A protein surface that mixes acidic side chains with exposed hydrophobic ones poses an awkward chemical problem. A binder has to cover the greasy parts without stranding the nearby charges away from water or a polar partner. The site here, on large ribosomal subunit protein eL22 from Carpediemonas membranifera, is that kind of surface.

The target sequence: MSKATKFVVDCMQPIRDEIFEISDFHQYLIEHFKVGKNGKAGQLGDDVTIKMEKYSVIIVSKDAFAKRYLKYLAAKFLKKNDLRDYLRIVANAKNSYQLRYYSVDEETEEQE

The starting design, a 75-residue minibinder: SEEKEEEMKKLKKRLRRLKKLQKRVAKAIKKYMKEIEEGEGDEETEEHLKMLLDIYPKIQRKAREVVEEIEELEQ

Modelled complex:
């Protein structure tokens, strides 16, 4: 039995500015997160819990998943909302991502 | 054609989202400018305002590009 691992997506900058609602991001993750080998989107079961805080979404998972999968889902959420060109997803700790605006010295780079 | 109509629908939806985003960024810019004017802003507030002022014209430019795409399809 694997111990649960906690992942955080910190959205303080865009949420503070009301660019989107944290509840919309939370719901997006619930609907699109696939758990395990035979998981279907929207079926978290008992192995994954997605919590919402004022500025963050927290994923607690007993099931192994790649941190990069969380970045993928966050990127798709931003794309769906036409925010990808203005917000970047930065790995700011081992189990944490942060949504930040691009700075003046950074140019938007298109990655496929 | 149906392909033209579907593309037009997608472009109009994108334009609505960009205009909404532009309005929200403008609202945030106003908020931080007021805080600085009233002496309540700090260094972090000024840095945040600078980022928003940078992205606002980028949003505006993208919205103009989408309008041009819509106009080209309507010819």

None of these binders has been made or tested, so structures and outcomes alike are computed.

The binder's first helix lays basic side chains along the target's Glu18, Ile19 and Asp82, while its second faces the target's Tyr86 and Tyr101. Each mutant is built from, and compared with, the best design so far, called the working design.

The first mutant is Lys50Leu/Leu52His, in the second helix, where Lys50 grazes the target's Val104 and Leu52 rests against its Tyr101. The prediction classes it as affinity-preserving, and the working design stays. His52 still meets the tyrosine, while Leu50 finds no steady partner. Contacts gained and lost elsewhere may roughly cancel.

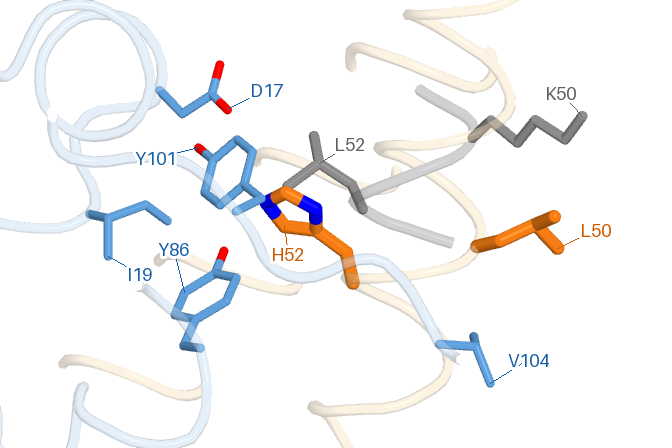
Leu52His and Lys50Leu near target Tyr101 and Val104, with old side chains in gray, new ones in orange and target residues in blue. Dashes in these pictures mark polar contacts in a single prediction; a bond that most other predictions lack is treated as absent in the text.

Glu44Asp/Lys58Ala/Ile59Tyr changes the same helix. Glu44 and Lys58 lightly touch target Arg16 and Tyr86, respectively, and Ile59 sits against Tyr86. The combination pushes predicted binding downward and is dropped. No reliable bound arrangement emerges, so crowding by the larger Tyr59 is only a guess.

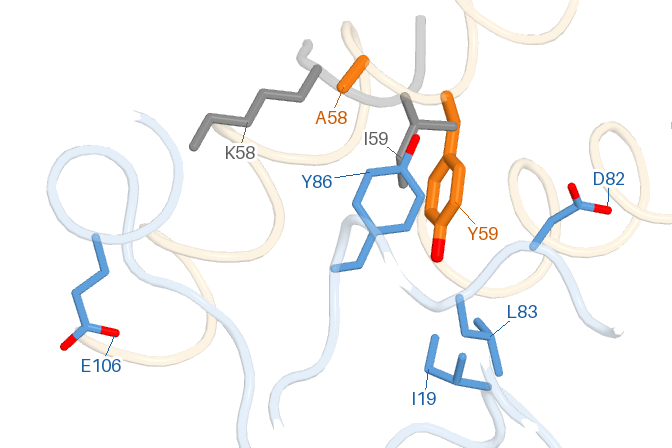
Ile59Tyr and Lys58Ala, with target Asp82, Leu83 and Tyr86.

Leu18Met alters a first-helix residue that skims target Asp82 and Tyr86. Adding it is expected to make binding no different, and it is not kept. Methionine makes the same faint contacts, as seems reasonable for another nonpolar side chain of similar size.

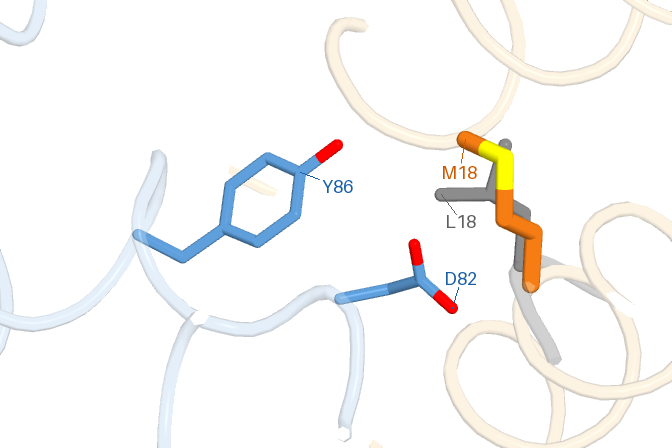
Leu18Met beside target Asp82 and Tyr86.

Leu21Ile/Met51Ile/Asp54Ala spans both helices. Leu21 nestles among target Ile19, Leu83 and Tyr86, Met51 lies on target Tyr101, and Asp54 brushes the target from Tyr102 to Val104. Checked in silico, this looks like a large upgrade, and it becomes the working design.

Ile21 now leans on target Asp82 and Leu83, Ile51 stays on Tyr101, and Ala54 just reaches Val104. The less flexible isoleucines may fit more neatly, and alanine may steady the helix while removing a charge from the interface edge. The edits arrive together, so none can claim the gain.

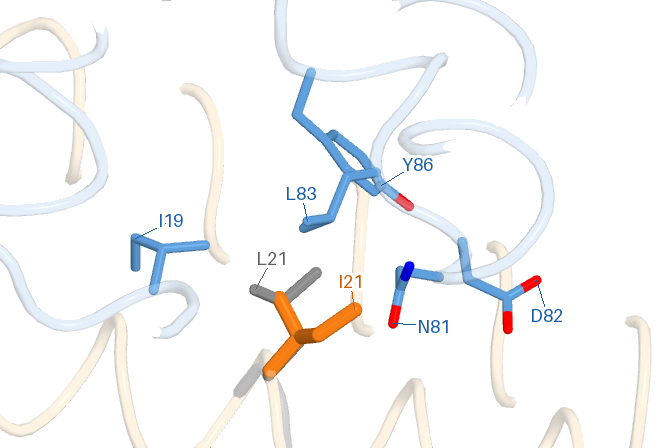
Leu21Ile among target Ile19, Asp82, Leu83 and Tyr86.

Arg14Leu/Ile55Glu replaces an arginine that forms a salt bridge with target Asp82 and an isoleucine that contacts target Tyr86 and Tyr101. In silico, the pair should lower affinity sharply, and it is discarded. The binder cannot be placed with confidence. Burying a carboxylate between aromatic rings is plausibly costly, though losing the arginine could contribute.

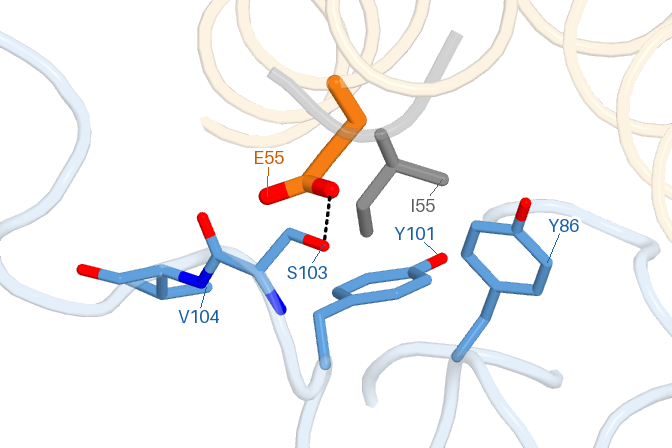
Ile55Glu with target Tyr86 and Tyr101.

In Arg14Lys/Arg17Lys/Arg61Ile, the first two arginines both pair with target Asp82. Arg17 also touches target Asn81 and hydrogen-bonds to the backbone of Lys80, while Arg61 has no stable partner. The edits leave a weaker predicted binder and are set aside. Lys17 keeps the backbone bond, but neither lysine forms a salt bridge. Arginine's longer reach and broad charged tip may suit this spot better.

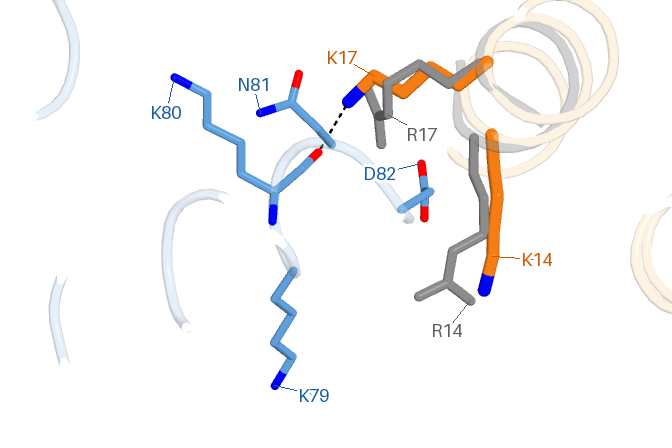
Arg17Lys and Arg14Lys opposite target Lys80, Asn81 and Asp82.

Next comes Leu18Ala/Lys27Arg/Ile59Leu. Leu18 sits at the fringe of target Asp82 and Tyr86, Lys27 pairs with target Glu18, and Ile59 presses on Tyr86. This mutant is predicted to be strongly affinity-lowering and goes no further. Arg27 and Leu59 preserve their contacts, and binder Lys62 gains a salt bridge to target Asp85. However, the binder's Arg14 loses its bridge to Asp82 and its Ile55 comes off Tyr86, suggesting that small shape changes shift how the helices sit.

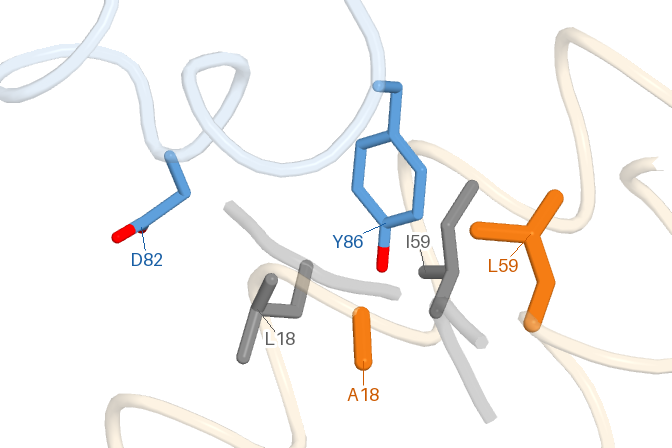
Ile59Leu and Leu18Ala around target Asp82 and Tyr86.

His48Thr/Ile55Met returns to the second helix. His48 hydrogen-bonds to target Asp17 and lies against it and Tyr101, while Ile55 spans target Tyr86 and Tyr101. The pair pushes computed binding upward and joins the working design.

Thr48 makes only glancing contacts, and Met55 holds both tyrosines. Elsewhere, binder Lys31 gains a salt bridge to target Asp17, and binder Ile51 reaches target Ser103. Flexible methionine may follow the rings better, or the smaller threonine may let its neighbors settle closer.

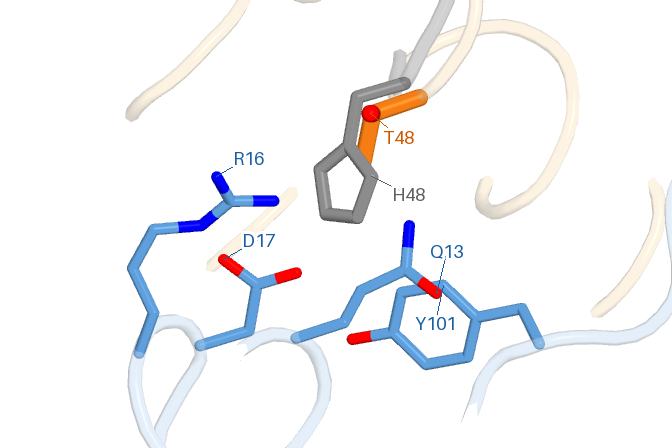
His48Thr with target Gln13, Arg16, Asp17 and Tyr101.

Leu18Tyr/Val25Thr/Lys27Gln edits the first helix, where Leu18 grazes target Asp82 and Tyr86, Val25 brushes target Ile19, and Lys27 bridges to target Glu18. Adding these edits is predicted to make binding much weaker, so the working design stands. There is no trustworthy pose to inspect. Tyrosine may be too bulky here, or threonine may weaken the helix.

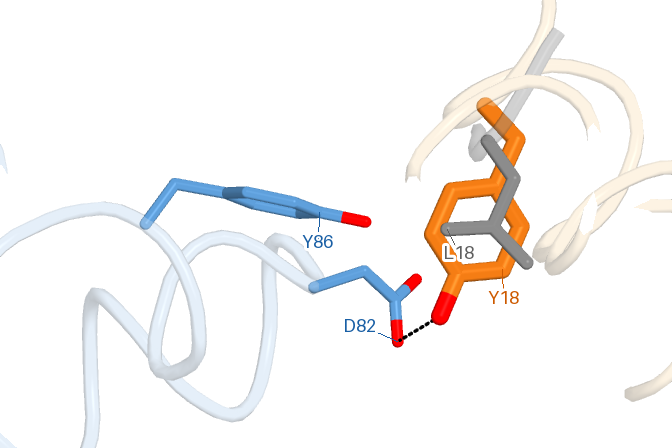
Leu18Tyr next to target Asp82 and Tyr86.

Arg14Ser/Lys27Arg changes the residues that form salt bridges with target Asp82 and Glu18, respectively. Checked in silico, it looks like a wash and is not carried forward. Ser14 hydrogen-bonds to Asp82, and Arg27 maintains the bridge to Glu18. Apparently a neutral polar contact can stand in for the charge at binder position 14, at least in this pairing.

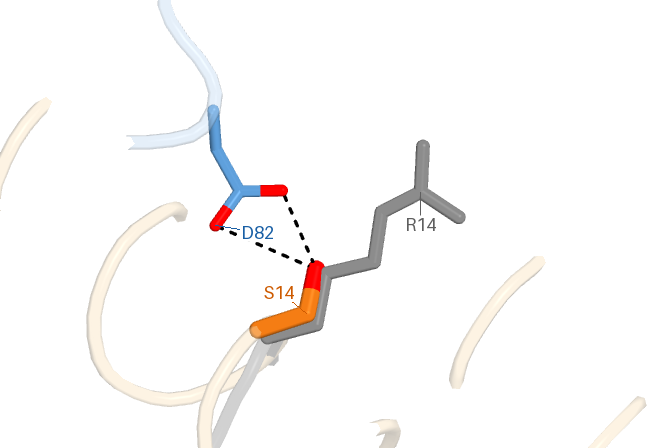
Arg14Ser facing target Asp82.

In Arg17Tyr/Ile21Ser/Thr48Ser, Arg17 engages the target from Lys80 to Asp82, Ile21 covers target Asp82 and Leu83, and Thr48 sits loosely near target Asp17 and Tyr101. In silico, the mutant should lower affinity greatly, and it is rejected. Its placement on the target is uncertain. Removing a salt bridge together with neighboring hydrophobic packing probably undermines the first helix's hold.

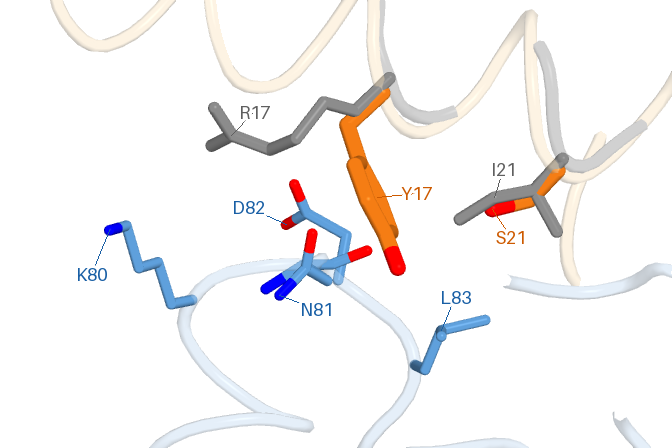
Arg17Tyr and Ile21Ser, laid onto the earlier design's pose, with target Lys80, Asn81, Asp82 and Leu83.

Arg24Glu/Lys31Met/Lys50Arg swaps three basic residues. Arg24 lies against target Ile19 and bonds to its backbone, Lys31 engages the backbone of target Arg16 and the charge of Asp17, and Lys50 skims target Val104. The result is a far weaker binder in the model, and it is dropped. Glu24 sits beside the like charge of target Glu18, Met31 hardly reaches Asp17, and Arg50 makes no lasting contact. Repulsion and lost polar bonds are the likely costs.

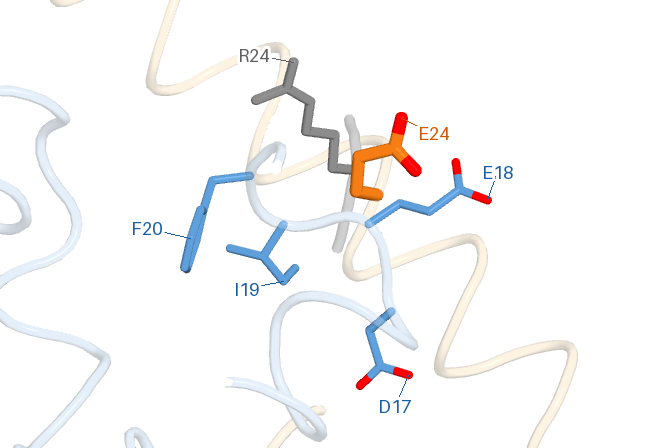
Arg24Glu alongside target Asp17, Glu18 and Ile19.

Lys58Ile changes a single second-helix residue in light contact with target Tyr86. The prediction marks it as strongly affinity-lowering, and lysine stays. Yet Ile58 packs against that ring, binder Thr48 settles on target Tyr101, and binder Lys62 pairs with target Asp85. These added contacts do not explain the loss.

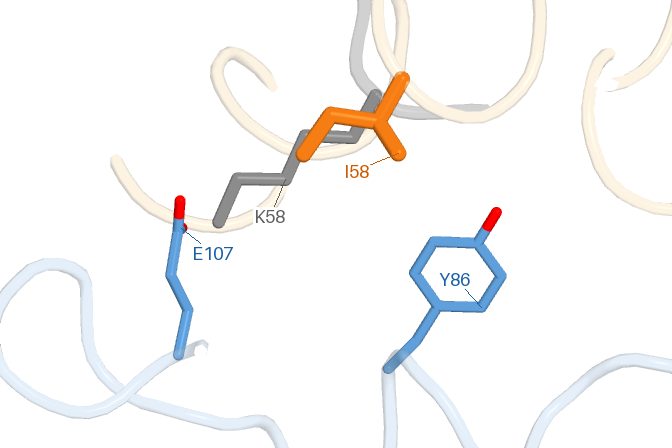
Lys58Ile with target Tyr86 and Glu107.

Lys62His lies one helical turn along, where the lysine only brushes target Tyr86. This edit pushes predicted binding upward and enters the working design. His62 rests against target Asp85 and Tyr86 and hydrogen-bonds to the tyrosine. The binder's Leu18 and Lys58 also close in on that ring, with Lys58 bonding to the backbone of Asp85. Histidine seems to suit a tyrosine's dual character, offering both a flat surface and a polar partner.

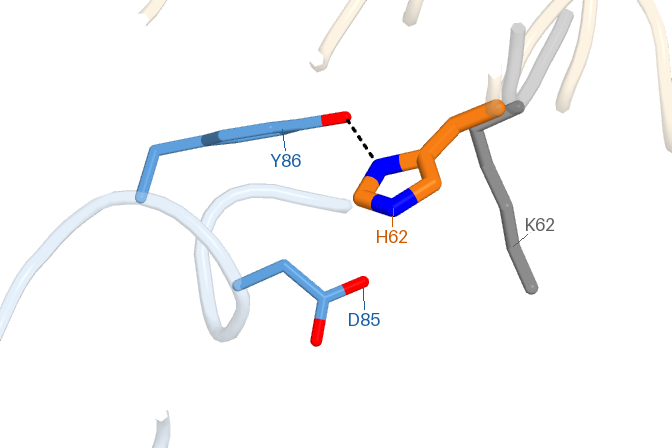
Lys62His beside target Asp85 and Tyr86.

In Val25Trp/Tyr32Ala/Ala54Phe, Val25 and Ala54 make slight contact with target Ile19 and Val104, respectively, while Tyr32 hydrogen-bonds to target Arg16 and Asp17. Adding the trio is expected to make binding far weaker, and it is not adopted. The model finds no convincing complex. Losing the tyrosine's bonds could be responsible, as could forcing in two large rings.

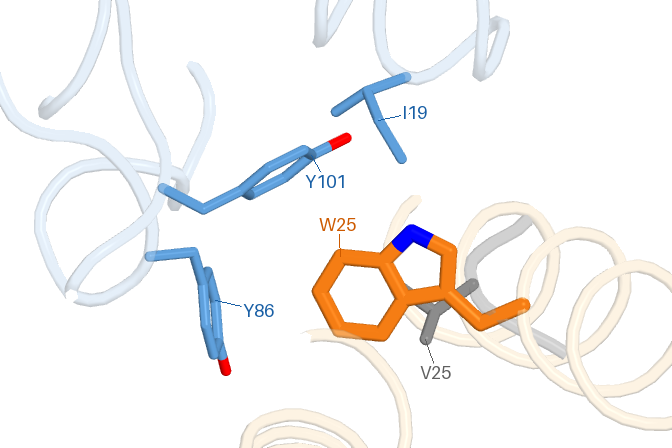
Val25Trp with target Ile19, Tyr86 and Tyr101.

Lys27Asn replaces the binder's salt-bridge partner for target Glu18. Checked in silico, it looks like an even trade, and the working design is unchanged. Asn27 has no consistent contact with the target, so the bridge seems to be worth little, perhaps because water competes well for these charges.

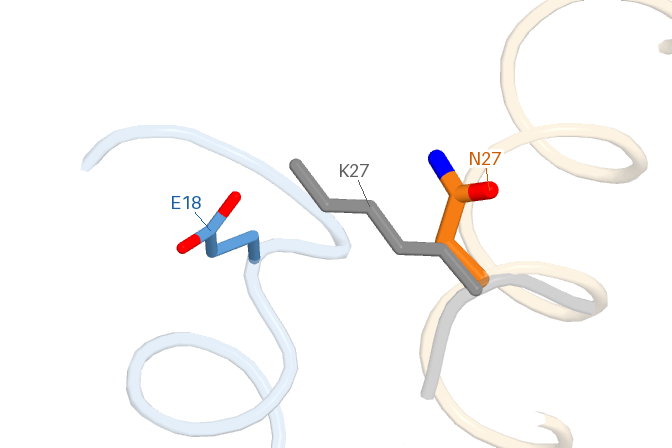
Lys27Asn opposite target Glu18.

Leu18Lys/Met55Leu alters residues that both lie against target Tyr86, with Met55 also reaching target Tyr101. In silico, the pair should lower affinity, and it is left behind. Lys18 makes only faint contacts, and Leu55 keeps Tyr86 but loses Tyr101. Binder Lys58 also slips off Tyr86, although Ile21 gains contact there. Poorer coverage of the tyrosines is a plausible cause.

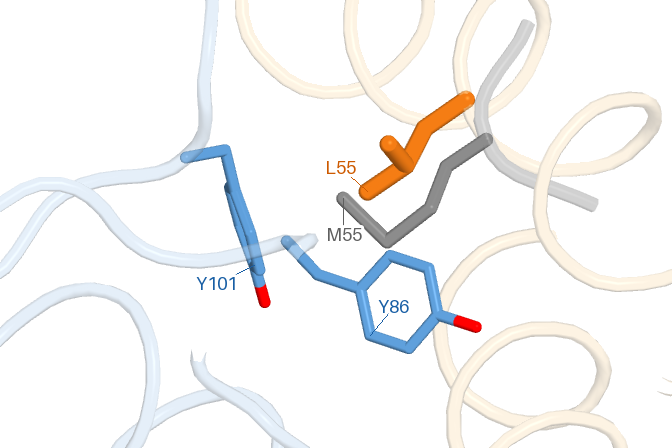
Met55Leu with target Tyr86 and Tyr101.

Leu18Asp changes just the leucine, which rests on target Tyr86. It leaves a much weaker predicted binder and is not kept. Asp18 scarcely meets the ring, binder Arg14 loses its bridge to target Asp82, and binder Lys58 leaves target Asp85 and Tyr86 for Glu107. A short, negative side chain probably both uncovers the tyrosine and repels the nearby acids.

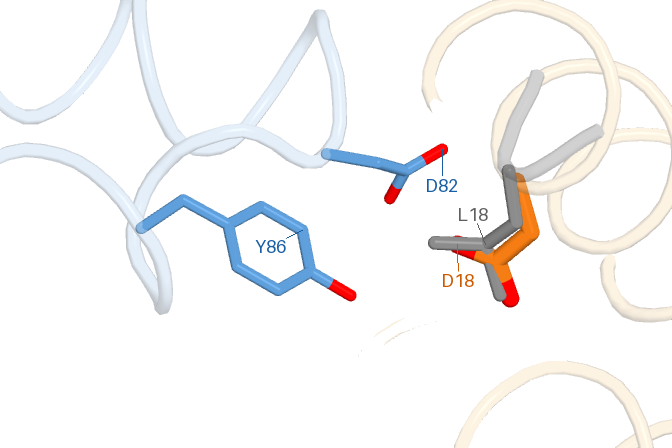
Leu18Asp near target Asp82 and Tyr86.

The best design overall carries Leu21Ile/His48Thr/Met51Ile/Asp54Ala/Ile55Met/Lys62His. It is predicted to bind far better than the starting design, and its interface is modelled with confidence.

Its sequence: SEEKEEEMKKLKKRLRRLKKIQKRVAKAIKKYMKEIEEGEGDEETEETLKILLAMYPKIQRHAREVVEEIEELEQ

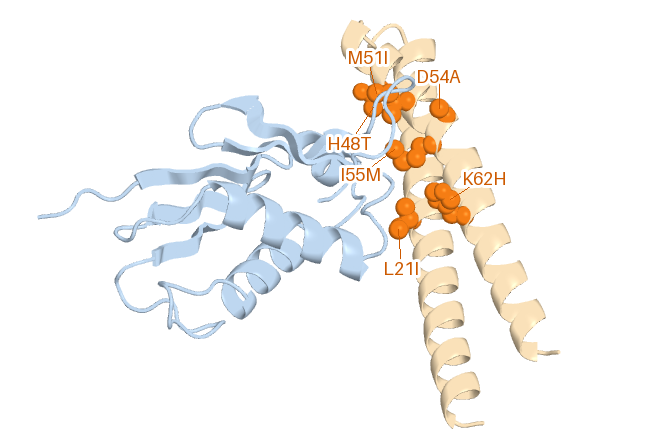
The whole final complex, with the target in pale blue, the binder in pale orange and side chains that differ from the start as orange spheres.

The predictions favor a binder that covers the target's Leu83, Tyr86 and Tyr101 with medium-sized nonpolar side chains. Here those are Leu18, Ile21, Ile51, Leu52, Met55 and Ile59, with Met55 spanning both rings. At the edge of target Tyr86, they favor residues that can both pack and hydrogen-bond: histidine at binder position 62, and lysine over isoleucine at 58. Single edits support the choices at 18, 58 and 62, whereas the others, like the small residues at 48 and 54, rest on combined edits.

Around that core, the favored design offers hydrogen-bond donors and positive charges: Arg17 for target Asp82, Arg24 for the backbone of target Ile19, and Lys31 and Tyr32 for target Asp17. Some salt bridges look optional, since binder position 27 tolerates asparagine and position 14 appears to accept serine. The predictions argue against an acid at binder position 18 and, less directly, against acids at 24 or 55, serine at 21, and large aromatic rings at 18, 25, 54 or 59.